User: What surface of acetoacetate decarboxylase does this minibinder cover?

Target: MPLANKHPGETFLAYPSAPWHLQGHAICSSYLLDIPRVMAPFPPELSVVPVLPGKTLGGIYLAVYEAGSVLEYHELIAVSALVRYRRKLGAWVSHIYVDNSYSVAGGREIWGLPKQLAEFTWDDPLGPAFVRQGERLLCTLRAYSSAPPRTTANLSPRVRAEAQGTTMV

Starting binder: MAQLAALRAMLRKQLKGNPGEVVVVRFEETAEAPERPDDEDAPARVFRDRDGRRKVVVFLPED

Computed backbone of the complex, before any changes:
């Protein structure tokens, strides 16, 4: 595949055409966020939705796309608020990181998703997981063996600022 | 279905559970291409924030 051939309607990478069959598992952790402190640069069409008085929901989602999928990779999704658009409820996804360049290209071209490439590493299967771009540490995700199981995530200032309503530079 | 269908399913479960609870789910999905550029029924929609950066809202399924 000639990777330098970039014409209208063509991609640099030969990502799979839709539909994408994907299978695997995901680890999800959610957090309550104080609404007055969620000052993300929302466009005017959106409003923050409480799940409890004065609180909205944020979260970290780590998906693992396993064998049998059109692409095998890891995906970190950061949600920094629940929002309303007209009569619809949704999650404000502030960041999407993947460790597969075909997923970046296809996700952007087919669905318009703002995917970025990042590296995912583990010291062992239960953690901690590290998500990086070069030397910039974006997230550390740790799982604790307690009852019930728990996770913690440490976000970079860039991702944390978005989750807490501070515009990142 | 958008590439983020697993997130949609997990969001529904998270809203019914307690915050801070770890949820591990297995999934199988087929992400179809959008039928049209401005599909109002799409499970996700790209917005530009006030800084001009692309962000995504992933919609919960209707009740």
């Amino acid at each position: 595949m000639p990777l330098a051939n970039k014409h209208p309607g063509e991609t640099f990478l030969a990502y799979p055409s839709a539909p994408w069959h994907l299978q695997g598992h995901a680890i999800c952790s959610s957090y309550l966020l104080d609404i007055p402190r969620v000052m993300a640069p929302f466009p005017p069409e959106l409003s923050v939705v409480p799940v409890l008085p004065g609180k909205t929901l944020g979260g970290i989602y780590l998906a693992v796309y396993e064998a049998g999928s059109v692409l095998e990779y890891h995906e970190l999704i950061a949600v920094s608020a629940l929002v309303r658009y007209r009569r619809k409820l949704g999650a404000w996804v502030s960041h999407i990181y993947v460790d597969n360049s075909y997923s970046v290209a296809g996700g952007r071209e087919i669905w318009g998703l703002p995917k970025q490439l990042a590296e995912f590493t583990w010291d062992d299967p239960l953690g901690p997981a590290f998500v990086r771009q070069g030397e910039r540490l974006l997230c550390t995700l740790r799982a604790y063996s307690s009852a019930p199981p728990r996770t913690t995530a440490n976000l970079s200032p860039r991702v944390r600022a978005e989750a807490q309503g501070t515009t990142m530079v | 279905m958008a590439q983020l269908a697993a997130l949609r399913a997990m969001l529904r479960k998270q809203l019914k559970g307690n915050p801070g609870e770890v949820v591990v789910v297995r999934f199988e999905e087929t992400a179809e291409a959008p039928e049209r550029p401005d599909d109002e029924d799409a499970p996700a929609r790209v917005f530009r924030d006030r800084d001009g950066r692309r962000k995504v809202v992933v919609f919960l399924p209707e009740d």

Reply: It covers exposed strand edges and neighboring, largely nonpolar patches, pairing its own strands with the target's and laying a helix against the sheet. All structures and binding changes here are computed, not measured.

User: How does the binder change E28S compare with the start?

Reply: It probably binds better, and becomes the running best. Serine keeps the hydrogen bond to target H21 while shedding glutamate's packing against target H21 and Q23. A small polar residue seems sufficient, though these contacts don't explain the gain.

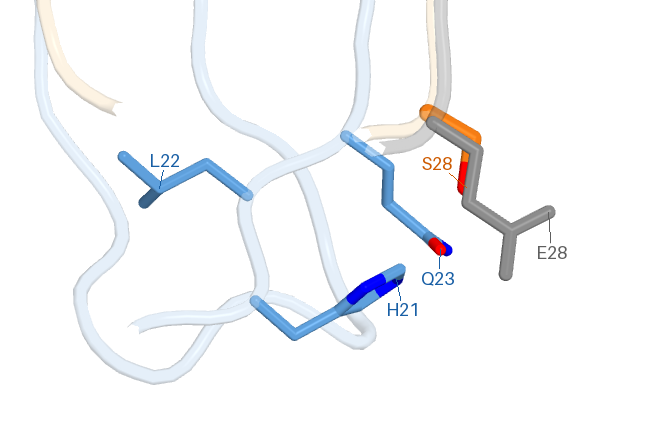
E28S beside target H21, L22 and Q23, with the old side chain gray, the new one orange and target residues blue. These views use one predicted model apiece and draw its polar contacts as dashes; the text counts only contacts that most of the models share.

User: Does N18Q/P19N/R45M enhance affinity over the running best?

Reply: No, predicted affinity falls. The binder's loop loses proline's contact with target Y31 and L32, Q18 finds no steady partner, and M45 meets target Y85 as arginine did. Losing the rigid proline may be responsible, but the trial doesn't isolate it.

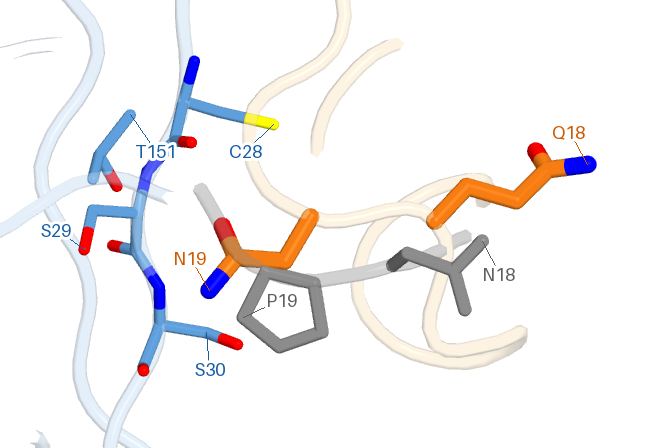
P19N and N18Q near target C28, S29, S30 and T151, with the old binder laid onto the new pose.

User: Does V25I impair binding?

Reply: No, modelled binding is about the same, so valine stays. Both residues pair with target A26 through the backbone, which needs no extra methyl group.

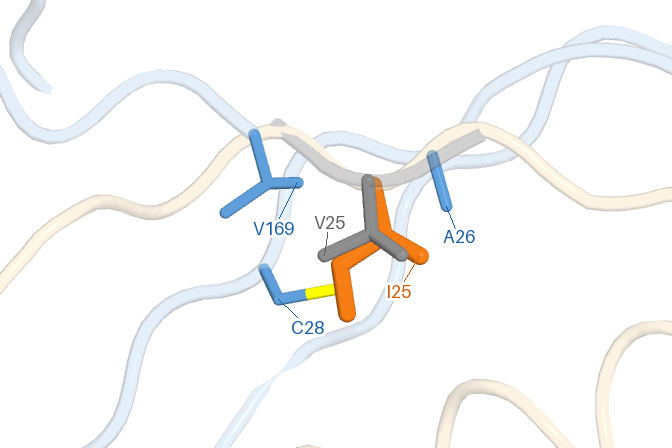
V25I beside target A26, C28 and V169.

User: Would L4F/R54E outcompete the running best?

Reply: Yes, it is predicted to, and both changes carry forward. Binder F4 keeps leucine's contact with target I77 and also reaches L113, perhaps filling that hydrophobic patch better. Binder position 54 reverses charge but still lies against target P114. Either change could supply the gain.

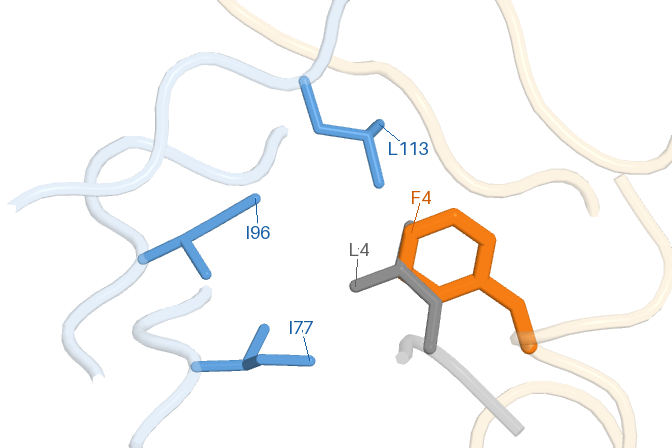
L4F among target I77, I96 and L113.

User: Evaluate F47K against the running best.

Reply: It probably binds far worse. Phenylalanine rests against target P43, L46 and Y85, whereas the lysine variant cannot be placed reliably. A charge is plausibly costly on this nonpolar patch.

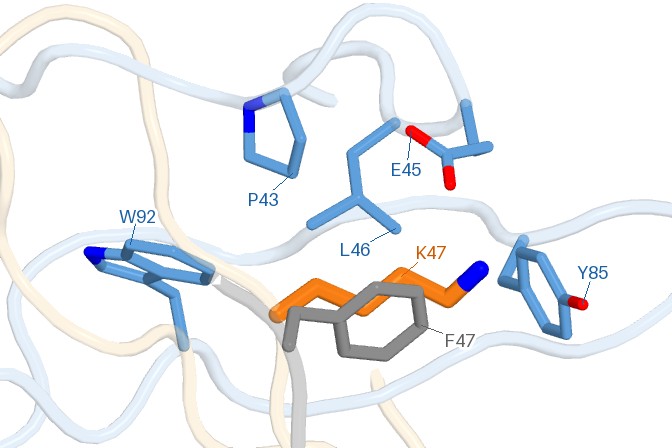
F47K laid onto the earlier design's pose, near target P43, L46 and Y85.

User: Does E32K/E40Q/E54Y show enhanced affinity?

Reply: No, predicted affinity is comparable, and none is kept. Binder K32 loses contact with target P19, and Q40 gives up the salt bridge to target R86, but their backbone bonds to target W111 and K88 persist. Y54 still touches target P114. Those surviving contacts may explain the tolerance.

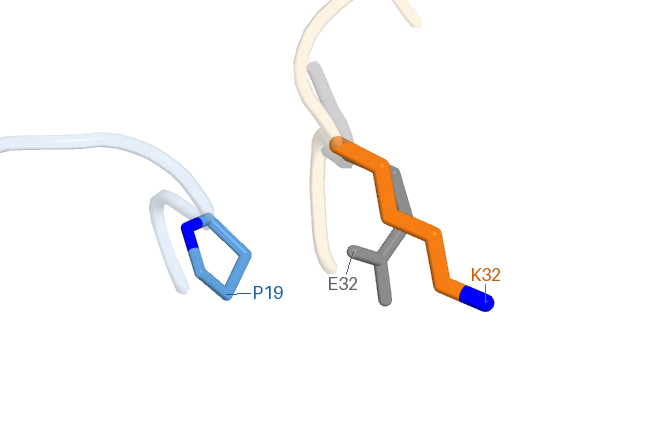
E32K beside target P19.

User: Does K13R/E40P/L60I impair binding?

Reply: No, computed binding improves, making this the running best. Binder position 13 has no steady target contact either way. P40 loses the salt bridge to target R86 but keeps the backbone bond to K88, while I60 retains leucine's contacts with target L89 and G90. Proline or branched isoleucine might steady the backbone, but the contacts reveal no cause.

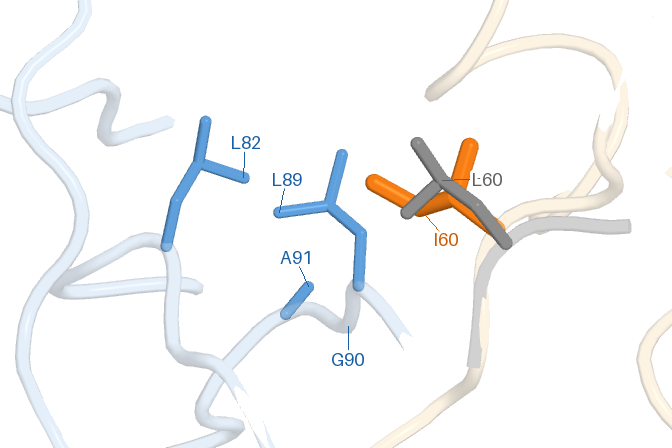
L60I beside target L82, L89, G90 and A91.

User: Would Q3V/K55M/V56L outcompete the running best?

Reply: No, it is expected to lose. Binder V3 gives up glutamine's contact with target W111, and M55 gains target F42 but loses lysine's hydrogen bond to the target S94 backbone. L56 adds packing against target V93. The added nonpolar contact may not repay those losses.

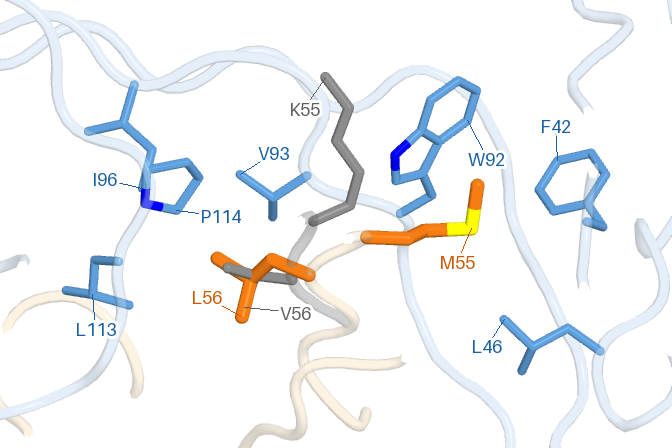
V56L and K55M near target F42, W92, V93, L113 and P114.

User: How does F47E/D49S compare?

Reply: It probably underperforms by a wide margin, and no dependable bound arrangement emerges. Binder F47 covers target P43, L46 and Y85, and D49 meets target P41 and W92. As with lysine, charge at position 47 is a likely culprit, though D49S may contribute.

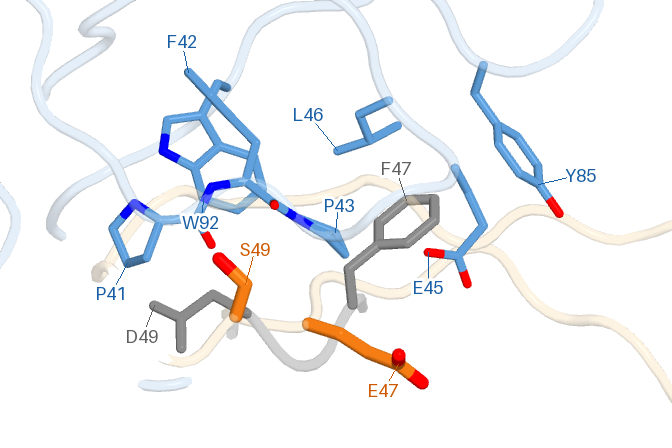
F47E and D49S laid onto the earlier design's pose, near target P41, P43, L46, Y85 and W92.

User: Does V57L enhance affinity?

Reply: No, it is predicted to be comparable, so valine stays. Leucine keeps target V83 and G90 while exchanging L46 and W92 for Y85 and A91, apparently an even hydrophobic trade.

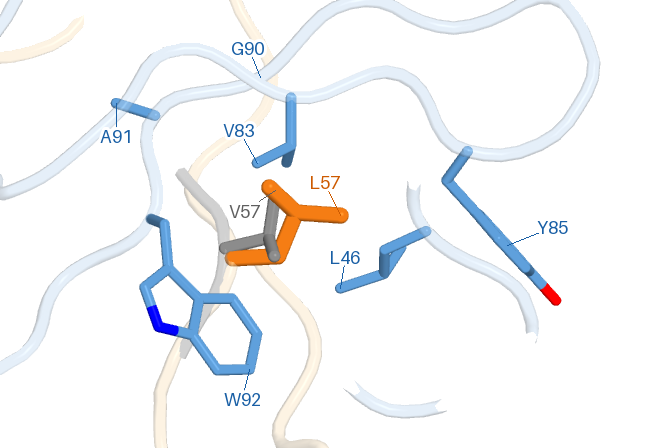
V57L among target L46, V83, Y85, G90, A91 and W92.

User: Does V22D/R50P impair binding?

Reply: Yes, modelled binding weakens. Proline still touches target P41 and F42 but loses arginine's hydrogen bonds to their backbones, consistent with its having no donor. Binder position 22 only grazes the target either way, though nearby binder G20 loses its pairing with target S30. Both changes could matter.

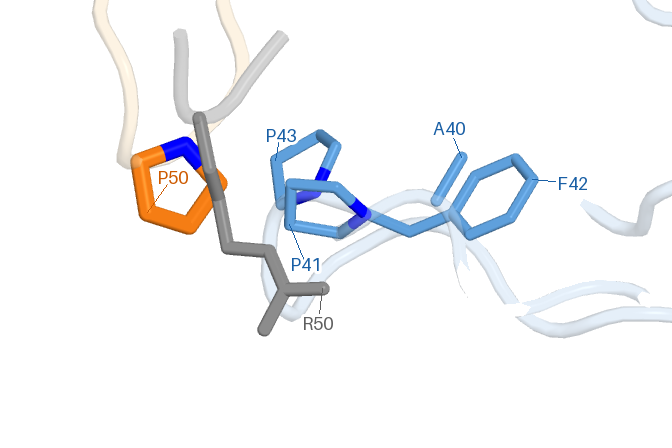
R50P beside target A40, P41, F42 and P43.

User: Would L15F/F47S outcompete the running best?

Reply: No, the prediction is that it loses. Binder F15 keeps target L82 and swaps L57 for L89, while S47 merely brushes the patch around target P43 and L46. Serine is probably too small and polar to cover it, although the two effects aren't separated.

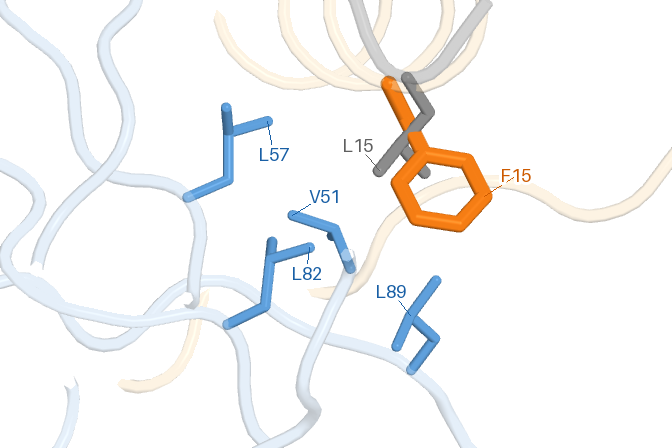
L15F among target V51, L57, L82 and L89.

User: Evaluate D49W/K55M.

Reply: It probably underperforms the running best. Binder W49 trades target W92 for P43, and M55 spreads onto target F42, P43 and L46 but loses the bond to S94. Binder R50 also loses its backbone pairing with target P41, suggesting that the added bulk displaces this loop.

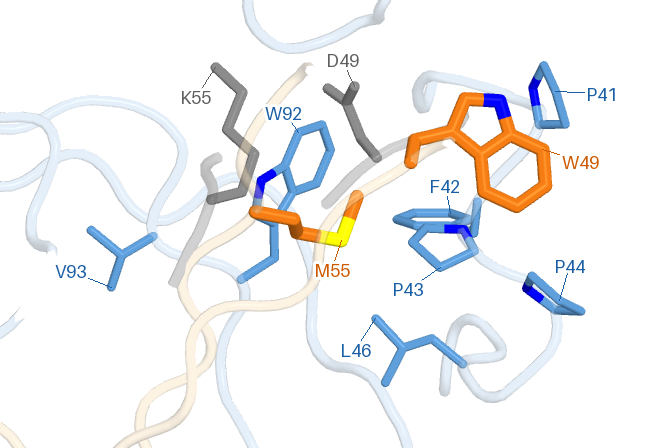
K55M and D49W near target P41, F42, P43, L46 and W92.

User: Does F47M show enhanced affinity?

Reply: No, computed affinity is comparable, and phenylalanine stays. Methionine keeps target L46 and Y85 and touches E45 instead of P43, so a flexible nonpolar chain seems able to replace the ring.

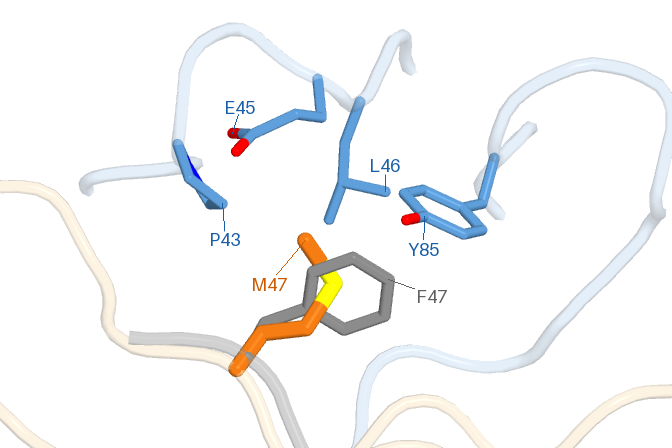
F47M beside target P43, E45, L46 and Y85.

User: Does F47I impair binding?

Reply: No, predicted binding is left intact, with no gain to carry forward. Isoleucine holds target P43 and Y85 while losing L46, again suggesting that hydrophobic bulk matters more than aromaticity.

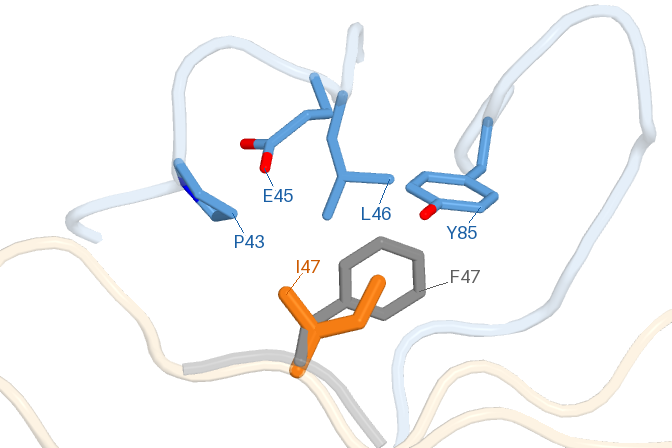
F47I beside target P43, E45, L46 and Y85.

User: Would A33W outcompete the running best?

Reply: No, it is expected to lose. Tryptophan settles against target W111, which alanine only skims, but binder A31 loses its contact with that residue and binder E32 its backbone hydrogen bond. The large ring may dislodge its neighbors.

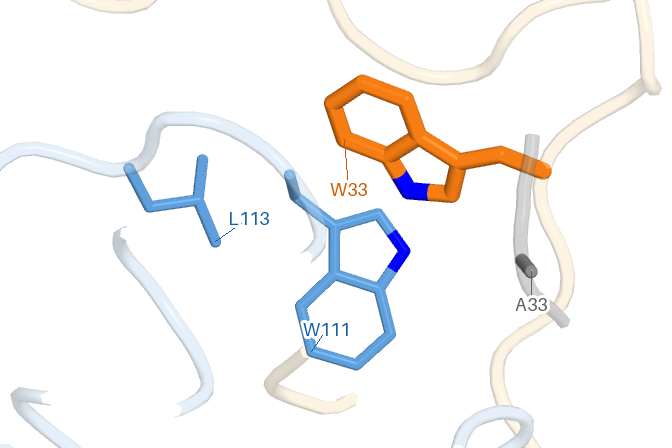
A33W near target W111 and L113, with the old binder laid onto the new pose.

User: Which design is best overall?

Reply: The one carrying L4F/K13R/E28S/E40P/R54E/L60I, which has a confidently modelled interface and is predicted to bind far better than the start.

Final binder: MAQFAALRAMLRRQLKGNPGEVVVVRFSETAEAPERPDDPDAPARVFRDRDGREKVVVFIPED

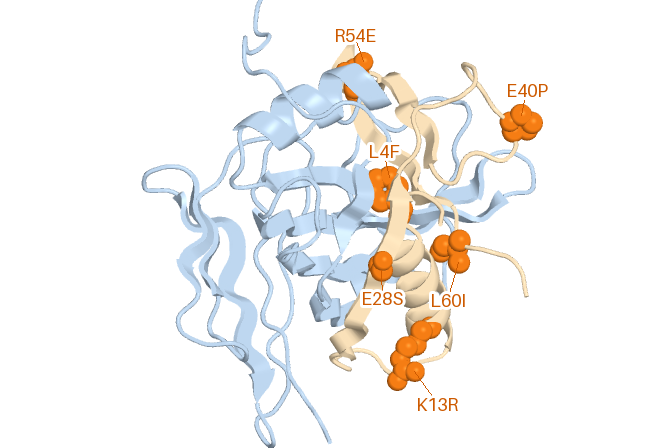
The final complex, with the target pale blue, the binder pale orange and side chains that differ from the start as orange spheres.

User: What does this target want from a binder?

Reply: The predictions favor backbone pairing along two target stretches: binder positions 20 to 31 with target W20 to S30, and binder 56, 58 and 60 with target V93, A91 and L89. Hydrophobic side chains fill in around them, with binder F4 against target I77 and L113, and valine or leucine at 57. Binder position 47 needs a sizable nonpolar residue near target Y85, whether phenylalanine, methionine or isoleucine. Serine is favored over glutamate at 28. Binder P40 and E54, the latter ending up in a salt bridge with target R108, belong to favored combinations but, like F4, are never tested alone.

The predictions argue most strongly against charge at binder position 47, and also against tryptophan at 33. More tentatively, since the evidence comes from combined changes, they favor keeping binder P19, R50 and K55, and avoiding extra nonpolar contact that costs hydrogen bonds to the target's backbone.